Q: What are the starting sequences, and how does the binder sit?

A: The target is a PIN domain-containing protein from Cyclobacteriaceae: MALKVFFDANVLLDFFLDRSEQSNELTRIFQWVDEGKISGYWSISVIQICSYYICKAKGVAIGKELLELMLEKFALISGDRHTVTVALKSSQSDIEDAIHYFMALENGIDIILTSDQDFQKLSSNSLRILSVKELETFCSAHF

The binder is a nanobody: DVQLQASGGGSVQAGGSLRLSCVASQNIDDFGITGWYRQVPGSQRERVALIFAGMPFYAGSVEGRFTISRDNAKNSIYLQMNNLKPEDSAVYYCRALNSGSYWGQGTQVTVSS

Numbering runs sequentially along each chain, not by an antibody scheme. All structures here are computer models, and all outcomes are predictions drawn from them.

The binder's Ile33 (CDR1) and Leu97 (CDR3) lie against a target helix, around Ile62 and Glu65. In CDR2, Leu50 touches the target's Glu65, Phe52 its Phe15, Phe16 and Leu66, Met55 its Phe15, and Phe57 its Leu69. The binder's Tyr37 hydrogen-bonds to Glu65, while its Arg47 and Arg95 form salt bridges there. This design is the first template, and each round is compared with the template then current.

Q: What does F52R+F57Y do?

A: Computed binding goes down sharply. The binder's Phe52 and Phe57 both rest on hydrophobic target residues, and the mutant has no reliable pose. Arginine's charge probably suits that surface poorly, though the tyrosine may share the blame. The template is unchanged.

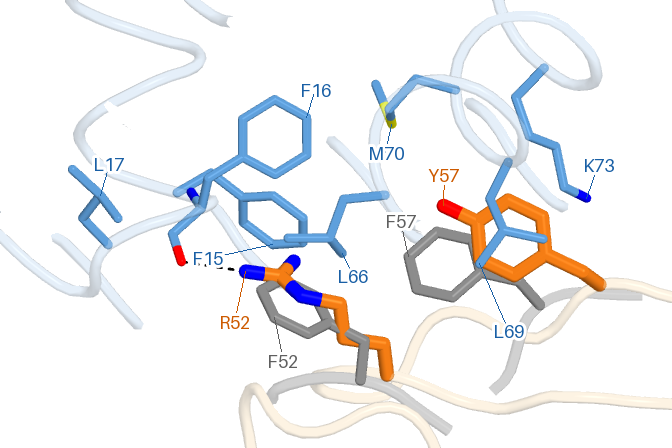
F52R+F57Y near the target's Phe15, Phe16, Leu66 and Leu69, with old side chains gray, new ones orange and target residues blue. Dashes in these pictures mark polar contacts in a single prediction; the text follows the consensus of the predictions, so the two can differ.

Q: And L50F+F52R?

A: This pair is predicted to destabilize the complex severely and is dropped. Again the placement is too uncertain to read new contacts. The recurrence of Arg52 casts suspicion on it, but a phenylalanine replacing the binder's Leu50 could also crowd the target's helix near Glu65.

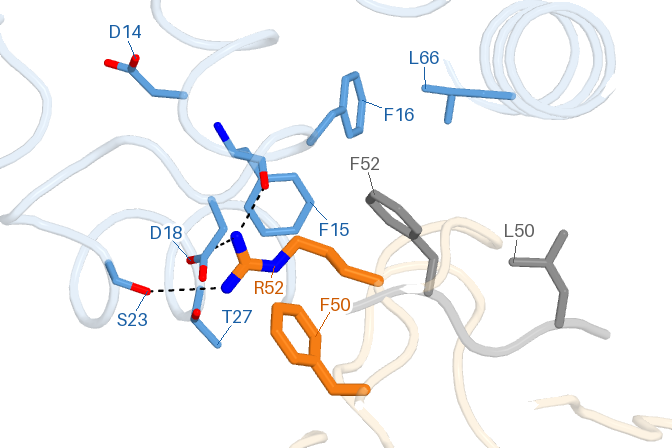
L50F+F52R, with the target's Phe15, Phe16, Asp18 and Leu66.

Q: What about F52Y?

A: It is predicted to improve binding and becomes the template. The binder's Tyr52 gives up contact with the target's Phe15, but stays against Phe16 and Leu66 and adds a hydrogen bond to the Phe16 backbone. The likely advantage is keeping an aromatic ring while gaining a hydroxyl with a partner.

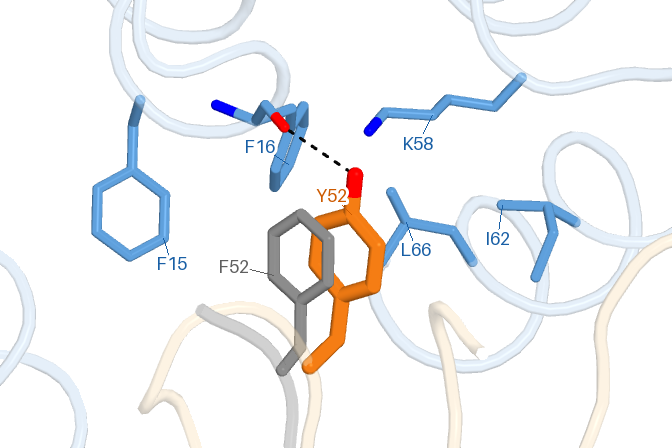
F52Y beside the target's Phe15, Phe16, Ile62 and Leu66.

Q: How does L97W+N98V fare?

A: It is computed to be unfavorable, so the template stands. In CDR3, Leu97 covers the target's Ala61, Ile62 and Glu65, whereas tryptophan loses Ala61. Val98, like the asparagine before it, only grazes the helix. The large ring may fit less snugly, although neither mutation is tested alone.

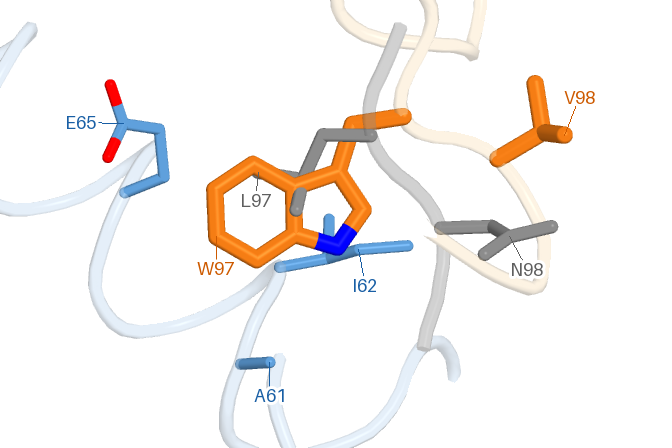
L97W+N98V with the target's Ala61, Ile62 and Glu65.

Q: What happens with L50R?

A: Computed binding drops steeply, and the mutation is discarded. In the template, the binder's Leu50 rests against the target's Leu69; with arginine, no dependable pose emerges. Despite the target's nearby glutamates, this spot seems to need a nonpolar side chain.

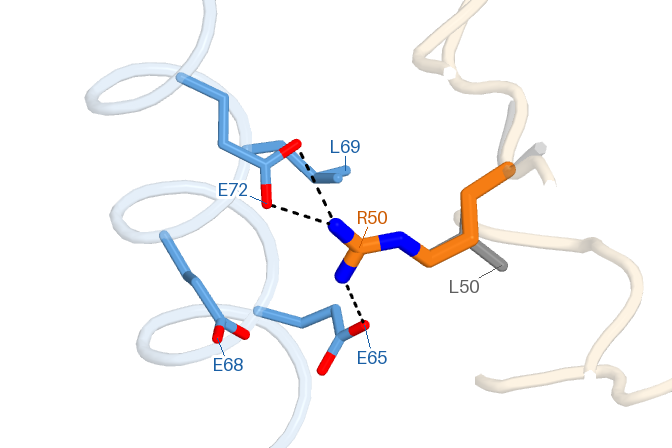
L50R near the target's Glu65, Glu68, Leu69 and Glu72.

Q: And M55R+F57L?

A: Together they are predicted to stabilize the complex, and both enter the template. The binder's Met55 touches the target's Phe15, Phe30 and Lys73; Arg55 keeps Phe15 and hydrogen-bonds to its backbone. Leu57 retains the target's Leu69 but lets go of Met70 and Lys73. Elsewhere, the binder's Tyr37, Arg47 and Tyr52 gain packing against the target's Glu65, Glu68 and Ile62, respectively. The hydrogen bond and closer seating may both help, and the credit belongs to the pair.

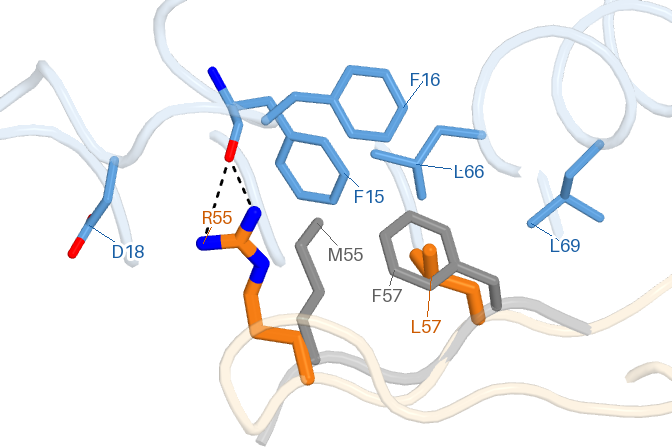
M55R+F57L with the target's Phe15, Phe16 and Leu69, the old binder laid onto the new pose.

Q: What does T34V do?

A: Computed binding stays about level, and the template keeps threonine. Neither side chain at this CDR1 position makes a lasting contact with the target, which probably explains the indifference.

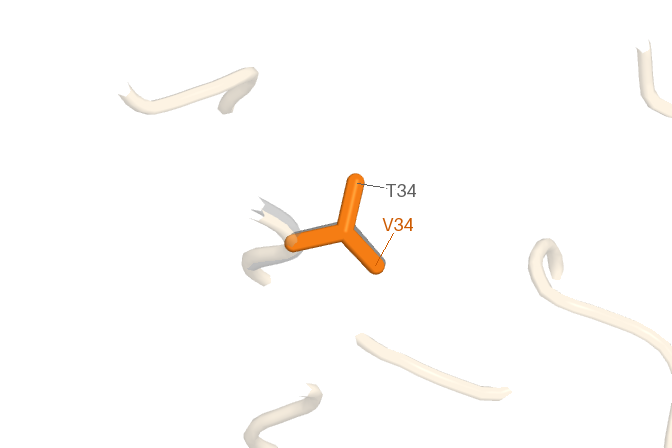
T34V, with no target residue close enough to be drawn.

Q: How about A53S?

A: It is predicted to be neutral and is not adopted. The binder's Ala53, in CDR2, has no stable contact, and serine merely brushes the target's Lys58, apparently too lightly to matter.

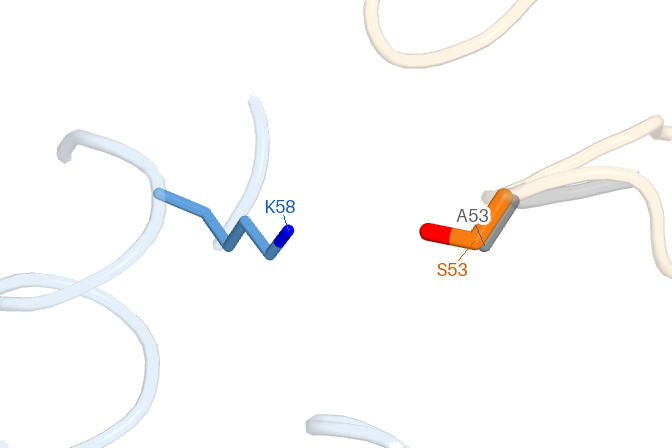
A53S near the target's Lys58.

Q: And Y58I?

A: Predicted binding is essentially unchanged, so tyrosine stays. The binder's residue 58 hydrogen-bonds to the target's Lys73 through its backbone, which isoleucine does equally well. The binder's Tyr37 loses packing on the target's Glu65, and its Glu63 nears the target's Glu35, without evident net cost.

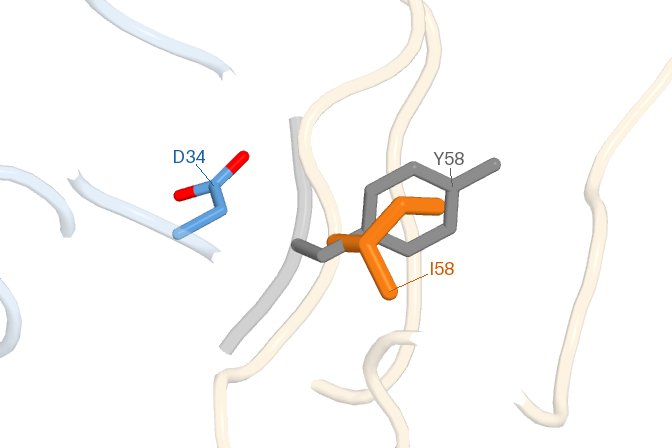
Y58I near the target's Asp34.

Q: What comes of Y52M+L97I?

A: The pair is predicted to impair binding greatly and is set aside. The binder's Met52 lies against the target's Phe15, Phe16 and Leu66, but loses the Ile62 contact and the hydrogen bond to Phe16. A new bond from the binder's Arg55 to the target's Ser23 does not make up for it. Since Ile97 keeps leucine's contacts, losing the tyrosine is the likelier cause.

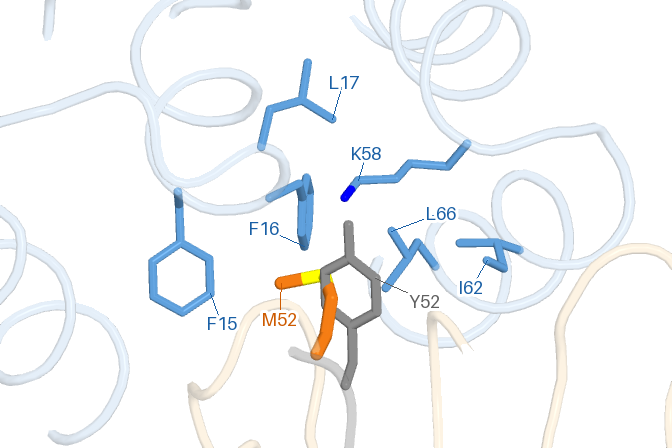
Y52M among the target's Phe15, Phe16, Ile62 and Leu66.

Q: What if T34V+A53S are combined?

A: Computed binding hardly moves, and the template holds. The binder's Val34 still finds no steady partner, and its Ser53 only skims the target's Lys58, just as when each comes alone.

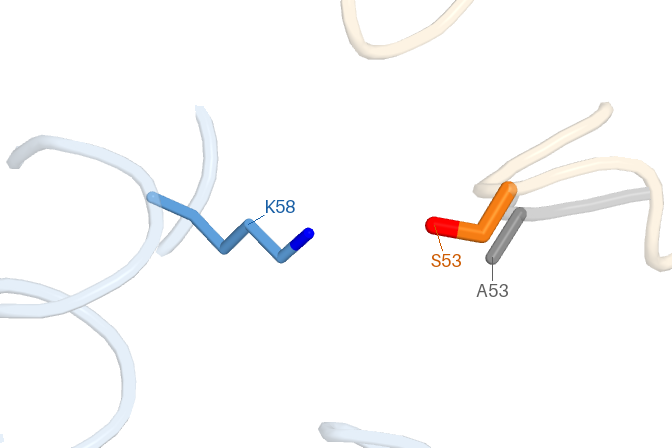
A53S with the target's Lys58.

Q: And L97I by itself?

A: It is computed to be neutral, so leucine remains. Isoleucine covers the same target residues, Ala61, Ile62 and Glu65, while the binder's Arg47 gains some packing on Glu65 and Glu72. Either aliphatic shape seems to fit, which points to Y52M as the source of the predicted loss when the two are paired.

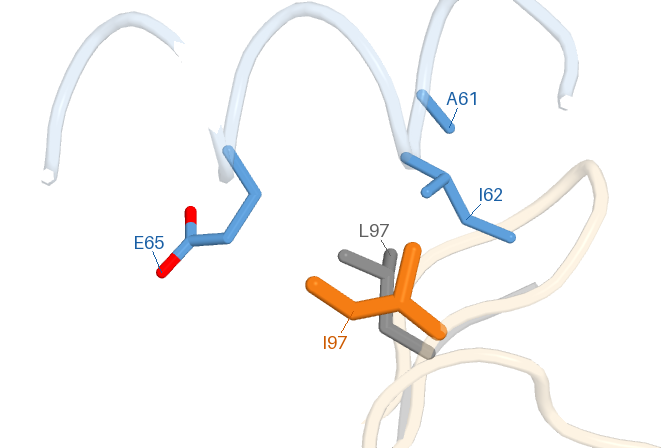
L97I against the target's Ala61, Ile62 and Glu65.

Q: What does L57E do?

A: Computed binding goes down, and the template keeps Leu57. The glutamate still touches the target's Leu69 and gains a salt bridge to Lys73, but it also approaches the like charge of the target's Asp34. Meanwhile, the binder's Arg47 loses its bridges to the target's Glu65 and Glu68. The repulsion and those losses plausibly outweigh the new ion pair.

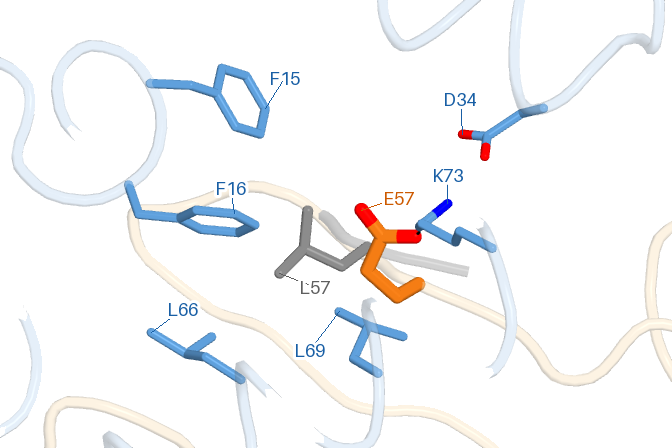
L57E with the target's Asp34, Leu69 and Lys73.

Q: How does R55K+A59G fare?

A: Computed binding goes up, and both mutations join the template. The binder's Lys55 preserves arginine's packing and backbone hydrogen bond at the target's Phe15, and adds a salt bridge to Asp18 in a target loop. Gly59 just reaches the target's Glu72, where alanine has no steady contact, and the binder's Arg47 gains packing on that glutamate. The salt bridge is an appealing explanation, but glycine's share cannot be separated.

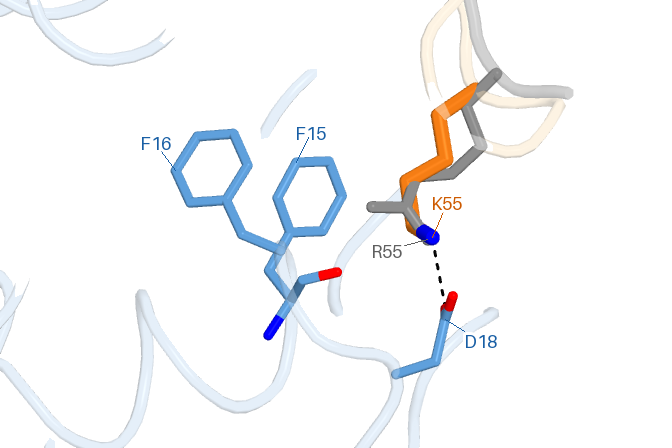
R55K beside the target's Phe15, Phe16 and Asp18.

Q: What about L97Y+N98I?

A: It is predicted to destabilize the complex markedly and is not kept. The binder shifts its pose: Tyr97 abandons the target's Ala61, Ile62 and Glu65 for Gln31 and Glu35, hydrogen-bonding to the latter. Ile98 loses even asparagine's faint touch. As with tryptophan, an aromatic ring may not fit leucine's place, though both rounds also change the binder's residue 98.

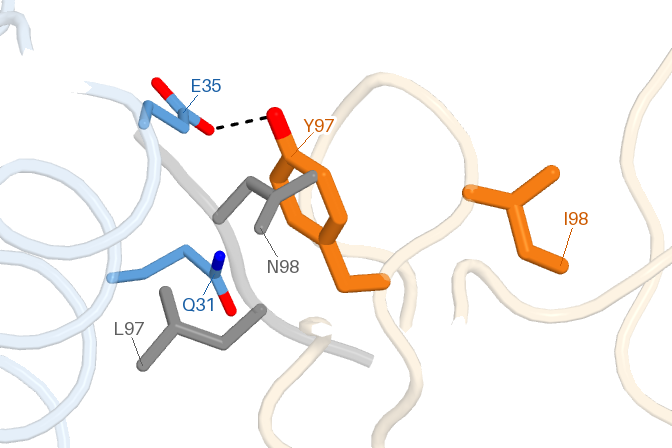
L97Y+N98I with the target's Gln31 and Glu35, the old binder laid onto the new pose.

Q: And G32A+S99Y?

A: The pair is computed to be unfavorable, leaving the template as it is. In CDR1, Ala32 presses on the target's Ile62, which glycine only grazes. In CDR3, Tyr99 makes as little contact with the target's Ala61 as serine does. These contacts do not explain the decline.

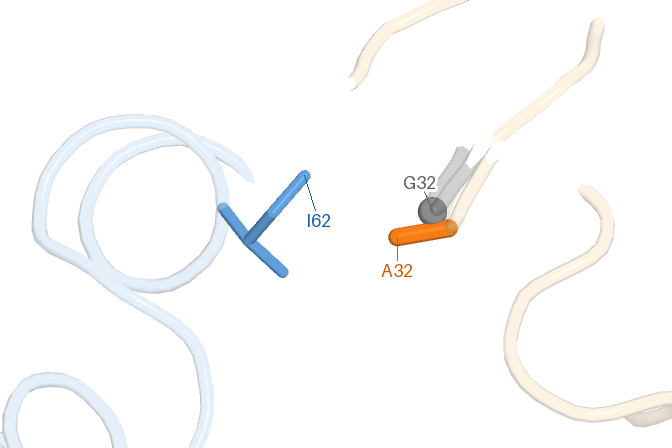
G32A next to the target's Ile62.

Q: Which design comes out best overall?

A: The one carrying F52Y+M55K+F57L+A59G. It is predicted to bind far better than the starting design, and its modelled interface is confident.

Its sequence is: DVQLQASGGGSVQAGGSLRLSCVASQNIDDFGITGWYRQVPGSQRERVALIYAGKPLYGGSVEGRFTISRDNAKNSIYLQMNNLKPEDSAVYYCRALNSGSYWGQGTQVTVSS

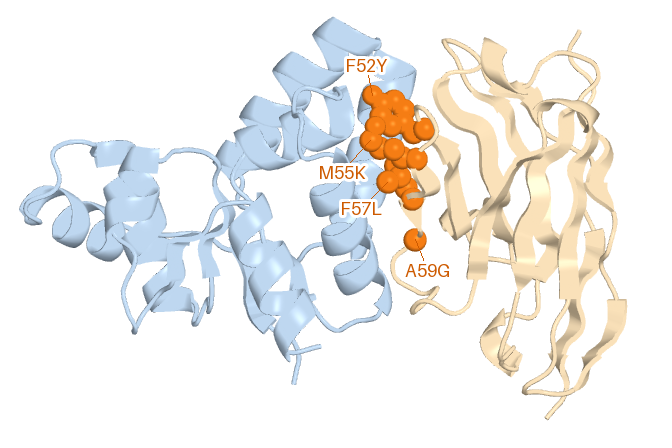
The whole final complex, with the target pale blue, the binder pale orange and side chains that differ from the start as orange spheres.

Q: What does this target want from a binder?

A: The predictions favor nonpolar cover for its Phe15, Phe16, Ile62, Leu66 and Leu69, with polar partners around that patch. On the binder, that means tyrosine at 52, which packs while bonding to the target's backbone, leucines at 50 and 57, and leucine or isoleucine at 97. Lysine at 55, accompanied by glycine at 59, reaches both the target's Phe15 backbone and Asp18.

The binder's Ile33, Tyr37, Arg47 and Arg95 are never varied, but all meet the target's Glu65 in the final model, and Arg47 also bridges to Glu68 and Glu72. Binder positions 34, 53 and 58 tolerate the substitutions tried.

The predictions argue against arginine at binder position 50, glutamate at 57 and methionine at 52. With less certainty, because each comes with a second mutation, they also disfavor arginine at 52 and large aromatic rings at 97.